# Nanobody variants against SdhE

The target was the FAD assembly factor SdhE from Pseudomonadota.

Target sequence: MVEDVELNRLFWHSRRGMLELDVLLVPFTKEVYATLNEVDRALYVRLLTCEDQDMFGWFMERSESEDPELQRMVRMILDRVQPK

Starting nanobody, numbered sequentially along the chain: EVQLLESGGGEVQPGGSLRLSCAASGFSVSNAALSWYRQAPGKQREWVSTINLAGNTEYAESVKGRFTISRDNAKNTLYLQMSSLRAEDTAVYYCAALPVYYDESGTEPGLGAKYWGQGTLVTVKP

Structure prediction before any mutation:
Amino acid sequence: MVEDVELNRLFWHSRRGMLELDVLLVPFTKEVYATLNEVDRALYVRLLTCEDQDMFGWFMERSESEDPELQRMVRMILDRVQPK
Amino acid sequence: EVQLLESGGGEVQPGGSLRLSCAASGFSVSNAALSWYRQAPGKQREWVSTINLAGNTEYAESVKGRFTISRDNAKNTLYLQMSSLRAEDTAVYYCAALPVYYDESGTEPGLGAKYWGQGTLVTVKP
Repeated sequence: MVEDVELNRLFWHSRRGMLELDVLLVPFTKEVYATLNEVDRALYVRLLTCEDQDMFGWFMERSESEDPELQRMVRMILDRVQPK
Repeated sequence: EVQLLESGGGEVQPGGSLRLSCAASGFSVSNAALSWYRQAPGKQREWVSTINLAGNTEYAESVKGRFTISRDNAKNTLYLQMSSLRAEDTAVYYCAALPVYYDESGTEPGLGAKYWGQGTLVTVKP
């Protein structure tokens, strides 16, 4: 169950002011978050606590997170935006 | 329709230079994060360099000081200037782009997509 207050907080946090991140995170929050199970919702919330430069490096595939769960979430977000 | 078309690859002697181009259509290079990657035979693709929307550049340690990423907004083209080339630089080089779009409302970031070119081969003779 996803509450309006929780979604509003996540939209706020997913807007990083770095457009490269915003085009990945904001649509994911809007379109995918509510469909995730409880574990993955918590994982995504934790991802949003990371610094922008770390996330940028992960999403540009320059580096991987040392945390395997965070890297799994990064991969989930990236897989959504690959052209076929 | 978004397209990325690499060119400028070829054979070069060690210590030589090449300039790779990536002509973009369907988006403005000024509105995208742009990257170069390379894949040597039998190896995984590796990141080479990125230029972000603000124009900030970053390089893999293995190419730092030898390669320069840039873009030309008027020609809508991304470049990789390569110098001091070595045998280990032999690879197919790919450009990639993450264009920034707004959704139908015009107020929210739209879903990004990461686009790839077809690759251009760079061979540095032993």

Every structure and binding outcome described here was computed rather than measured.

## CDR3 and CDR2 against the target surface

The first design, Pro109Tyr + Lys114Tyr, altered the binder's CDR3. Pro109 had rested against target Asp22, Val23 and Val26, while Lys114 had formed a salt bridge with target Glu61 and a backbone hydrogen bond with target Val81. The modelled interface deteriorated relative to the parent sequence, the best design so far. No reliable binding geometry emerged, and neither change could be blamed individually.

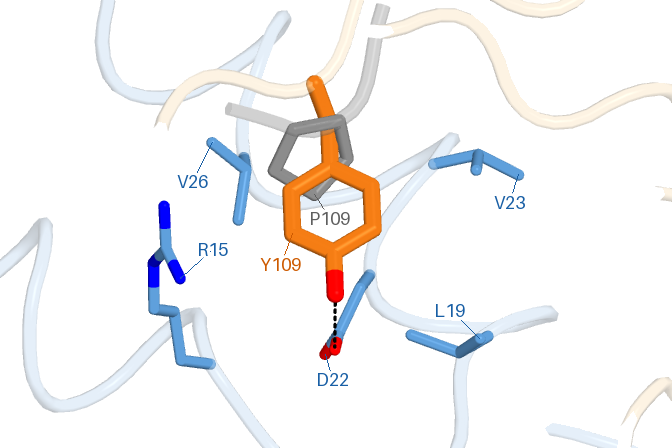
Pro109Tyr is shown with the old side chain in gray, the new one in orange, and target Arg15, Leu19, Asp22, Val23 and Val26 in blue. These views use one predicted model apiece and draw its polar contacts as dashes; the text follows the consensus of the predictions, so the two can differ.

Pro109Gln replaced the same proline on its own. This was predicted to weaken binding, and the binder could not be placed with confidence. A long polar side chain may have been a poor match for the two target valines.

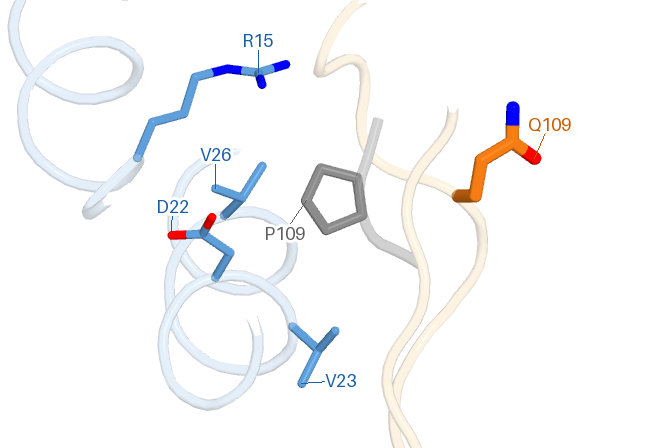
Pro109Gln is overlaid on the parent's pose beside target Arg15, Asp22, Val23 and Val26.

In CDR2, Asn52Phe enlarged a residue that had lain against target Phe56. The change was computed to be unfavorable and left the complex uncertain. Aromatic rings often pair well, but there may have been too little room here for a second one.

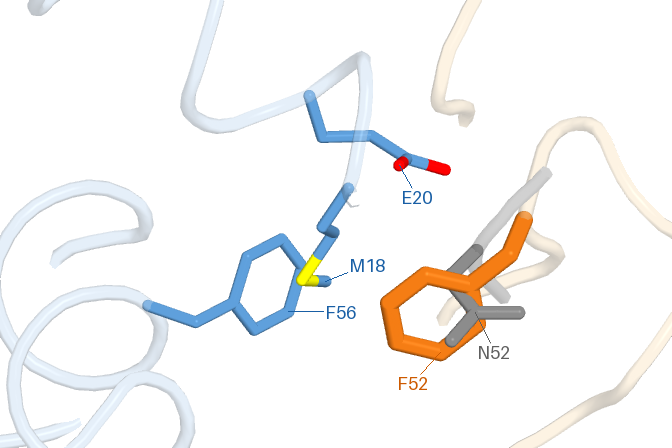
Asn52Phe appears with target Met18, Glu20 and Phe56.

Asp103Glu + Pro109Ser lengthened the CDR3 acid that had paired with target Lys30 and replaced the proline beside the target valines. The pair was predicted to be tolerated, and the parent sequence was kept. Neither new residue held a steady contact, and binder Glu108 and Leu111 lost their contacts with target Arg15 and Arg80, respectively. Apparently neither the proline nor these salt bridges were indispensable.

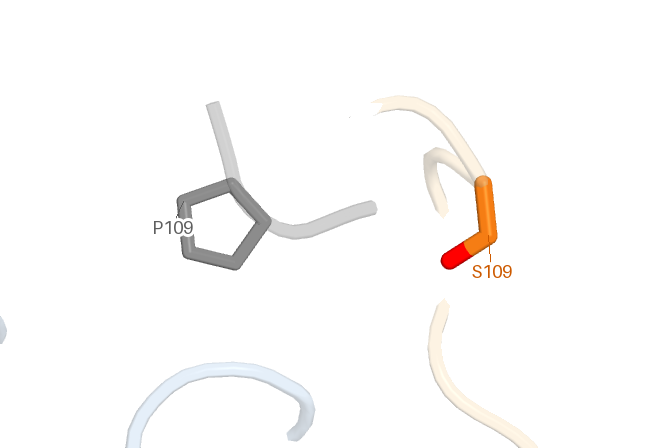
Pro109Ser is shown with the parent overlaid on the new pose and no target residue near enough to draw.

## Contacts with the target's loops

Tyr115Glu put an acid at the end of CDR3, where the tyrosine had leaned on target Pro83. It was predicted to be severely damaging, with no dependable pose. Aromatic rings stack well on proline, an interaction that a carboxylate probably could not replace.

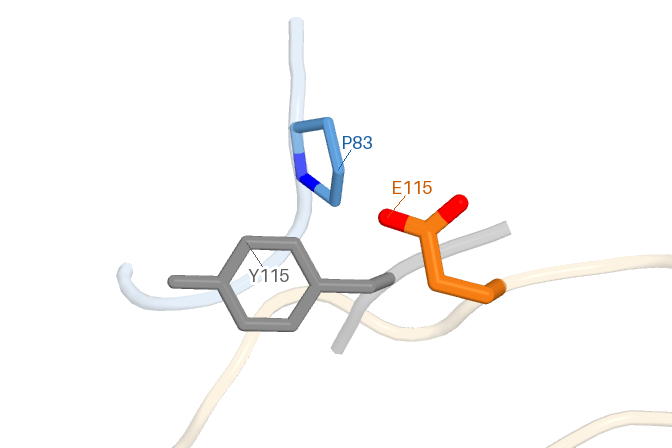
Tyr115Glu is drawn next to target Pro83.

Glu58Lys reversed the charge of the CDR2 residue that had formed a salt bridge with target Arg62. The modelled interface deteriorated sharply. The binder's placement became uncertain, plausibly because an attraction had turned into a repulsion.

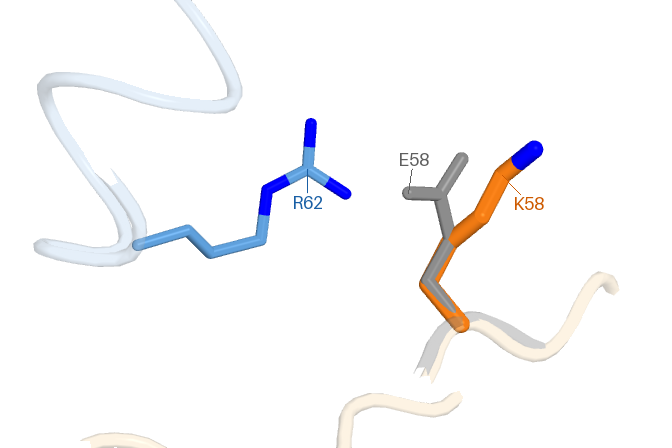
Glu58Lys is superimposed on the parent's pose near target Arg62.

## Around target Phe56, Val23 and Val81

Asn52His + Gly112Leu changed both the neighbor of target Phe56 and a CDR3 glycine whose backbone had hydrogen-bonded to that of target Val23. The design was predicted to weaken binding and gave no trustworthy complex. Added bulk at either position could have been responsible.

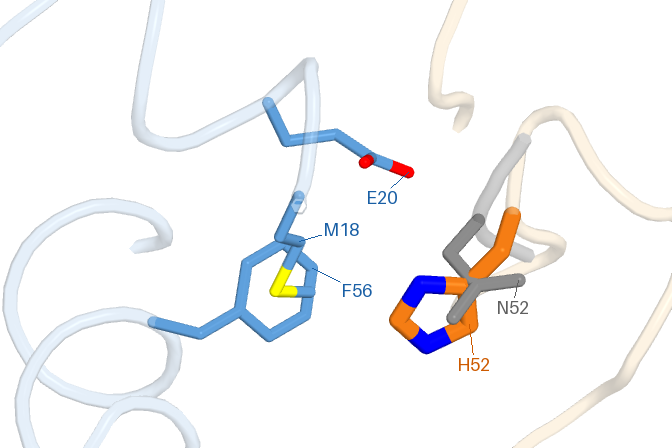
Asn52His is shown among target Met18, Glu20 and Phe56.

Asn52Thr + Ala113Phe placed a small branched residue beside target Phe56 and enlarged a CDR3 alanine that had only grazed target Val81. The modelled interface improved, and this design became the parent sequence. Thr52 kept the contact with target Phe56, Phe113 settled against target Val81, and binder Ala33 now met target Glu20. Covering more nonpolar surface with the phenylalanine was a plausible benefit, although neither change was tested alone.

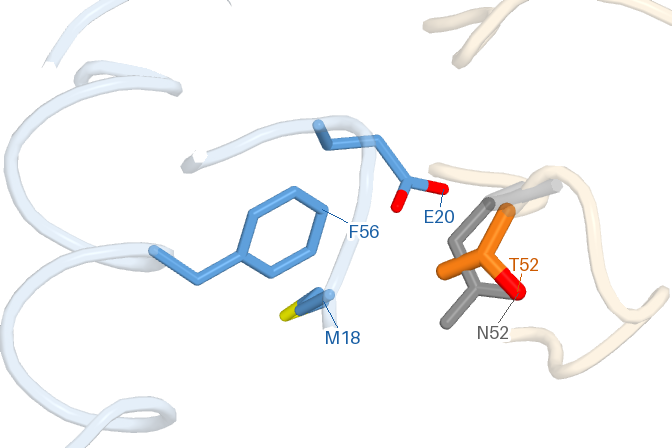
Asn52Thr is drawn with target Met18, Glu20 and Phe56.

Glu58Asp + Pro109Leu shortened the acid paired with target Arg62 and replaced the proline on target Asp22, Val23 and Val26. The result was computed to be about neutral, and the changes were not carried forward. Asp58 preserved the salt bridge, suggesting that charge mattered more than length there. Leu109 kept the proline's partners and added target Leu19. Gains elsewhere came with losses, including the contact between binder Thr52 and target Phe56.

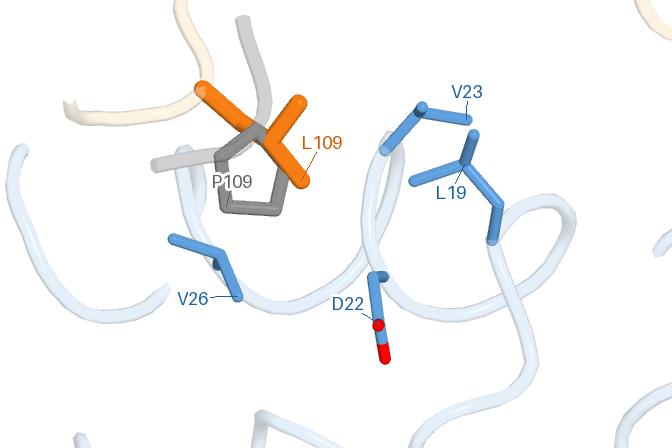
Pro109Leu faces target Leu19, Asp22, Val23 and Val26.

Pro99Val exchanged a CDR3 proline that had only brushed target Val23. It was predicted to strengthen binding greatly and joined the parent sequence. Val99 itself had no steady target contact. Binder Phe113 gained contacts with target Gln82 and Pro83, while binder Leu98 and Leu111 lost theirs with target Val23 and Arg80, respectively. These shifts did not readily explain so large a gain. Removing proline's backbone constraint may have let the loop sit more comfortably.

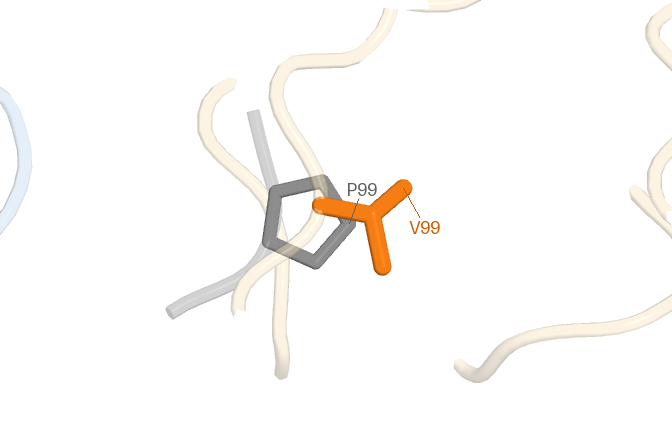
Pro99Val is shown with no target residue close enough to include.

## CDR3 near target Pro27 and the C-terminal segment

Leu111Asp introduced an acid where the leucine had touched target Pro27. The change was computed to be unfavorable. Asp111 formed a salt bridge with target Arg80, but it sat near the like charge of target Glu31 and no longer contacted the proline. Repulsion and lost packing probably outweighed the new ion pair.

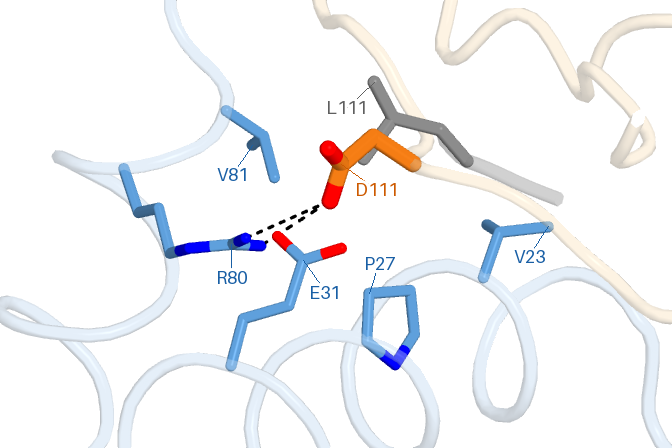
Leu111Asp appears with target Val23, Pro27, Glu31, Arg80 and Val81.

Lys114Ile removed a lysine that had paired with target Glu61, touched target Gln82 and made a backbone hydrogen bond to target Val81. Predicted binding was essentially unchanged, so the parent sequence stayed. Ile114 lost the salt bridge but retained the other two interactions and added side-chain contact with target Val81. Nonpolar packing may have compensated for the missing charge.

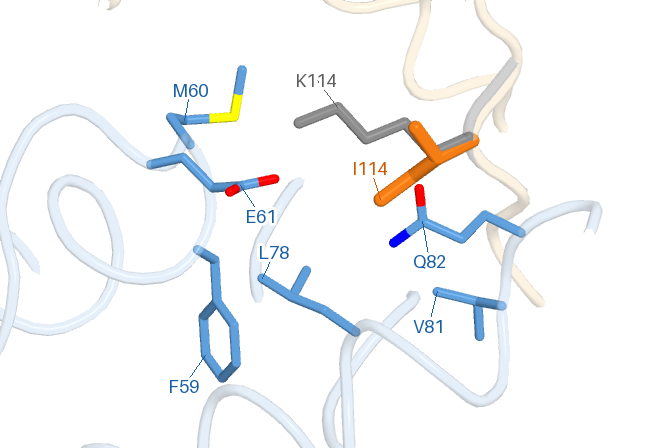
Lys114Ile is surrounded by target Phe59, Met60, Glu61, Leu78, Val81 and Gln82.

Tyr115Lys replaced a tyrosine that, in this parent sequence, made only light contact with target Pro83. The modelled interface deteriorated. Lys115 found no lasting partner, and binder Phe113 came away from target Val81 and Gln82. Since both charges had fared poorly at position 115, the tyrosine's ring may have helped to position this stretch of CDR3.

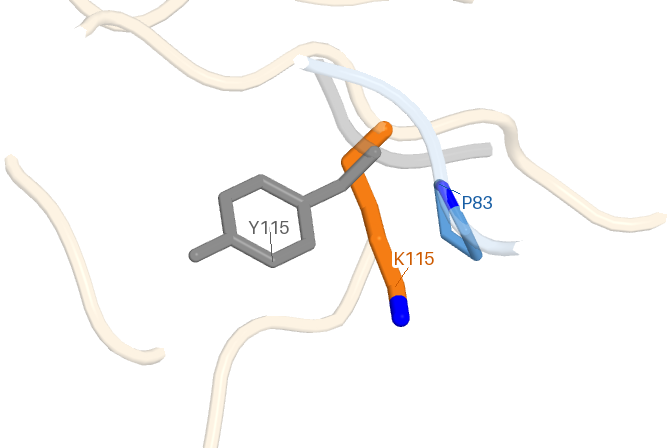
Tyr115Lys is shown beside target Pro83.

Leu111Arg gave a positive charge to the residue lying on target Pro27. The change was predicted to be advantageous and entered the parent sequence. Arg111 kept that contact and formed a salt bridge with target Glu31, despite the nearby like charge of target Arg80. Unlike aspartate, arginine apparently had enough length to pack on the proline while reaching a complementary charge.

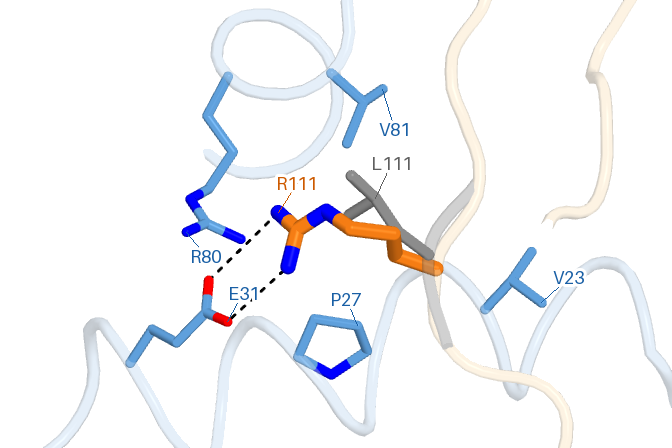
Leu111Arg appears with target Val23, Pro27, Glu31, Arg80 and Val81.

## The target's helical surface around Leu19 and Leu24

Pro109Phe + Gly112Phe introduced two aromatic rings. In the parent sequence, Pro109 touched target Leu19 and Gly112 made its backbone hydrogen bond to target Val23. The pair was predicted to weaken binding greatly. Phe109 contacted target Leu19, Asp22 and Val23, and Phe112 reached target Val23, Leu24, Pro27 and Val81. However, the hydrogen bond disappeared, and binder Arg111 and Phe113 lost their packing on target Pro27 and Val81, respectively. The rings may have displaced better interactions, though their separate effects were unknown.

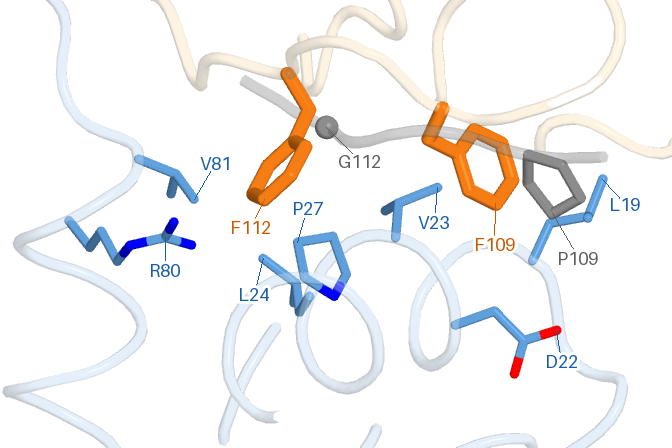
Pro109Phe + Gly112Phe is drawn with target Leu19, Asp22, Val23, Leu24, Pro27, Arg80 and Val81.

Leu98Glu placed an acid in CDR3 where the leucine had nestled against target Glu20 and Leu24. It was computed to be highly unfavorable. Glu98 still touched target Glu20 but lost target Leu24. The likely cost was trading hydrophobic packing for a carboxylate next to another acid.

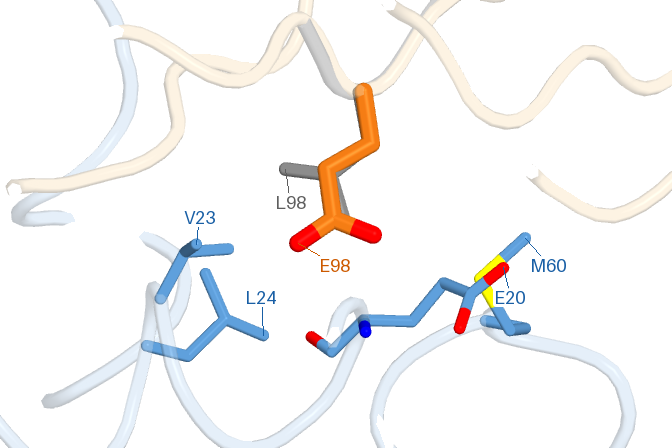
Leu98Glu is shown with target Glu20, Val23, Leu24 and Met60.

## The interface as a whole

The best design overall carried Asn52Thr + Pro99Val + Leu111Arg + Ala113Phe, and its confidently modelled interface was greatly improved over that of the starting nanobody.

Final sequence: EVQLLESGGGEVQPGGSLRLSCAASGFSVSNAALSWYRQAPGKQREWVSTITLAGNTEYAESVKGRFTISRDNAKNTLYLQMSSLRAEDTAVYYCAALVVYYDESGTEPGRGFKYWGQGTLVTVKP

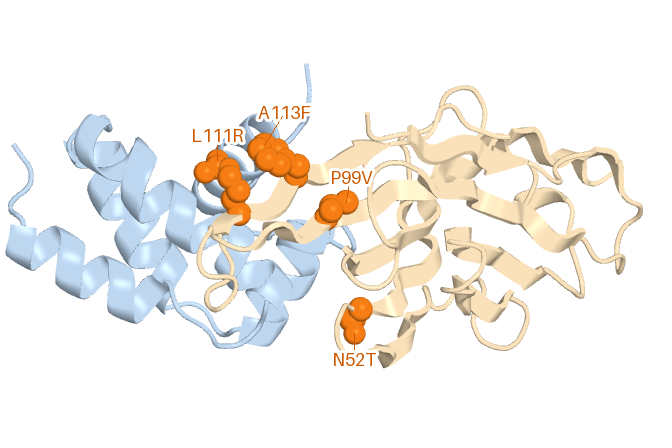
The final complex shows the target in pale blue and the binder in pale orange, with side chains that differ from the start as orange spheres.

In CDR2, the predictions favored an acid at binder position 58 to meet target Arg62, and a compact residue at 52 beside target Phe56. In CDR3, they favored leucine at 98 against target Leu24, valine over proline at 99, and arginine at 111 spanning target Pro27 and Glu31. The preferred designs also kept Gly112, with its backbone bond to target Val23, and had aromatic residues at 113 and 115 against target Val81 and Pro83. Binder position 114 accepted lysine or isoleucine, both preserving the backbone bond to target Val81, while 109 accepted serine or leucine in paired changes.

The predictions disfavored lysine at binder position 58, acids at 98 and 111, either charge at 115, glutamine at 109 and phenylalanine at 52. Designs with bulky residues at 112 or aromatic ones at 109 also fared poorly, although those changes were seen only in combinations.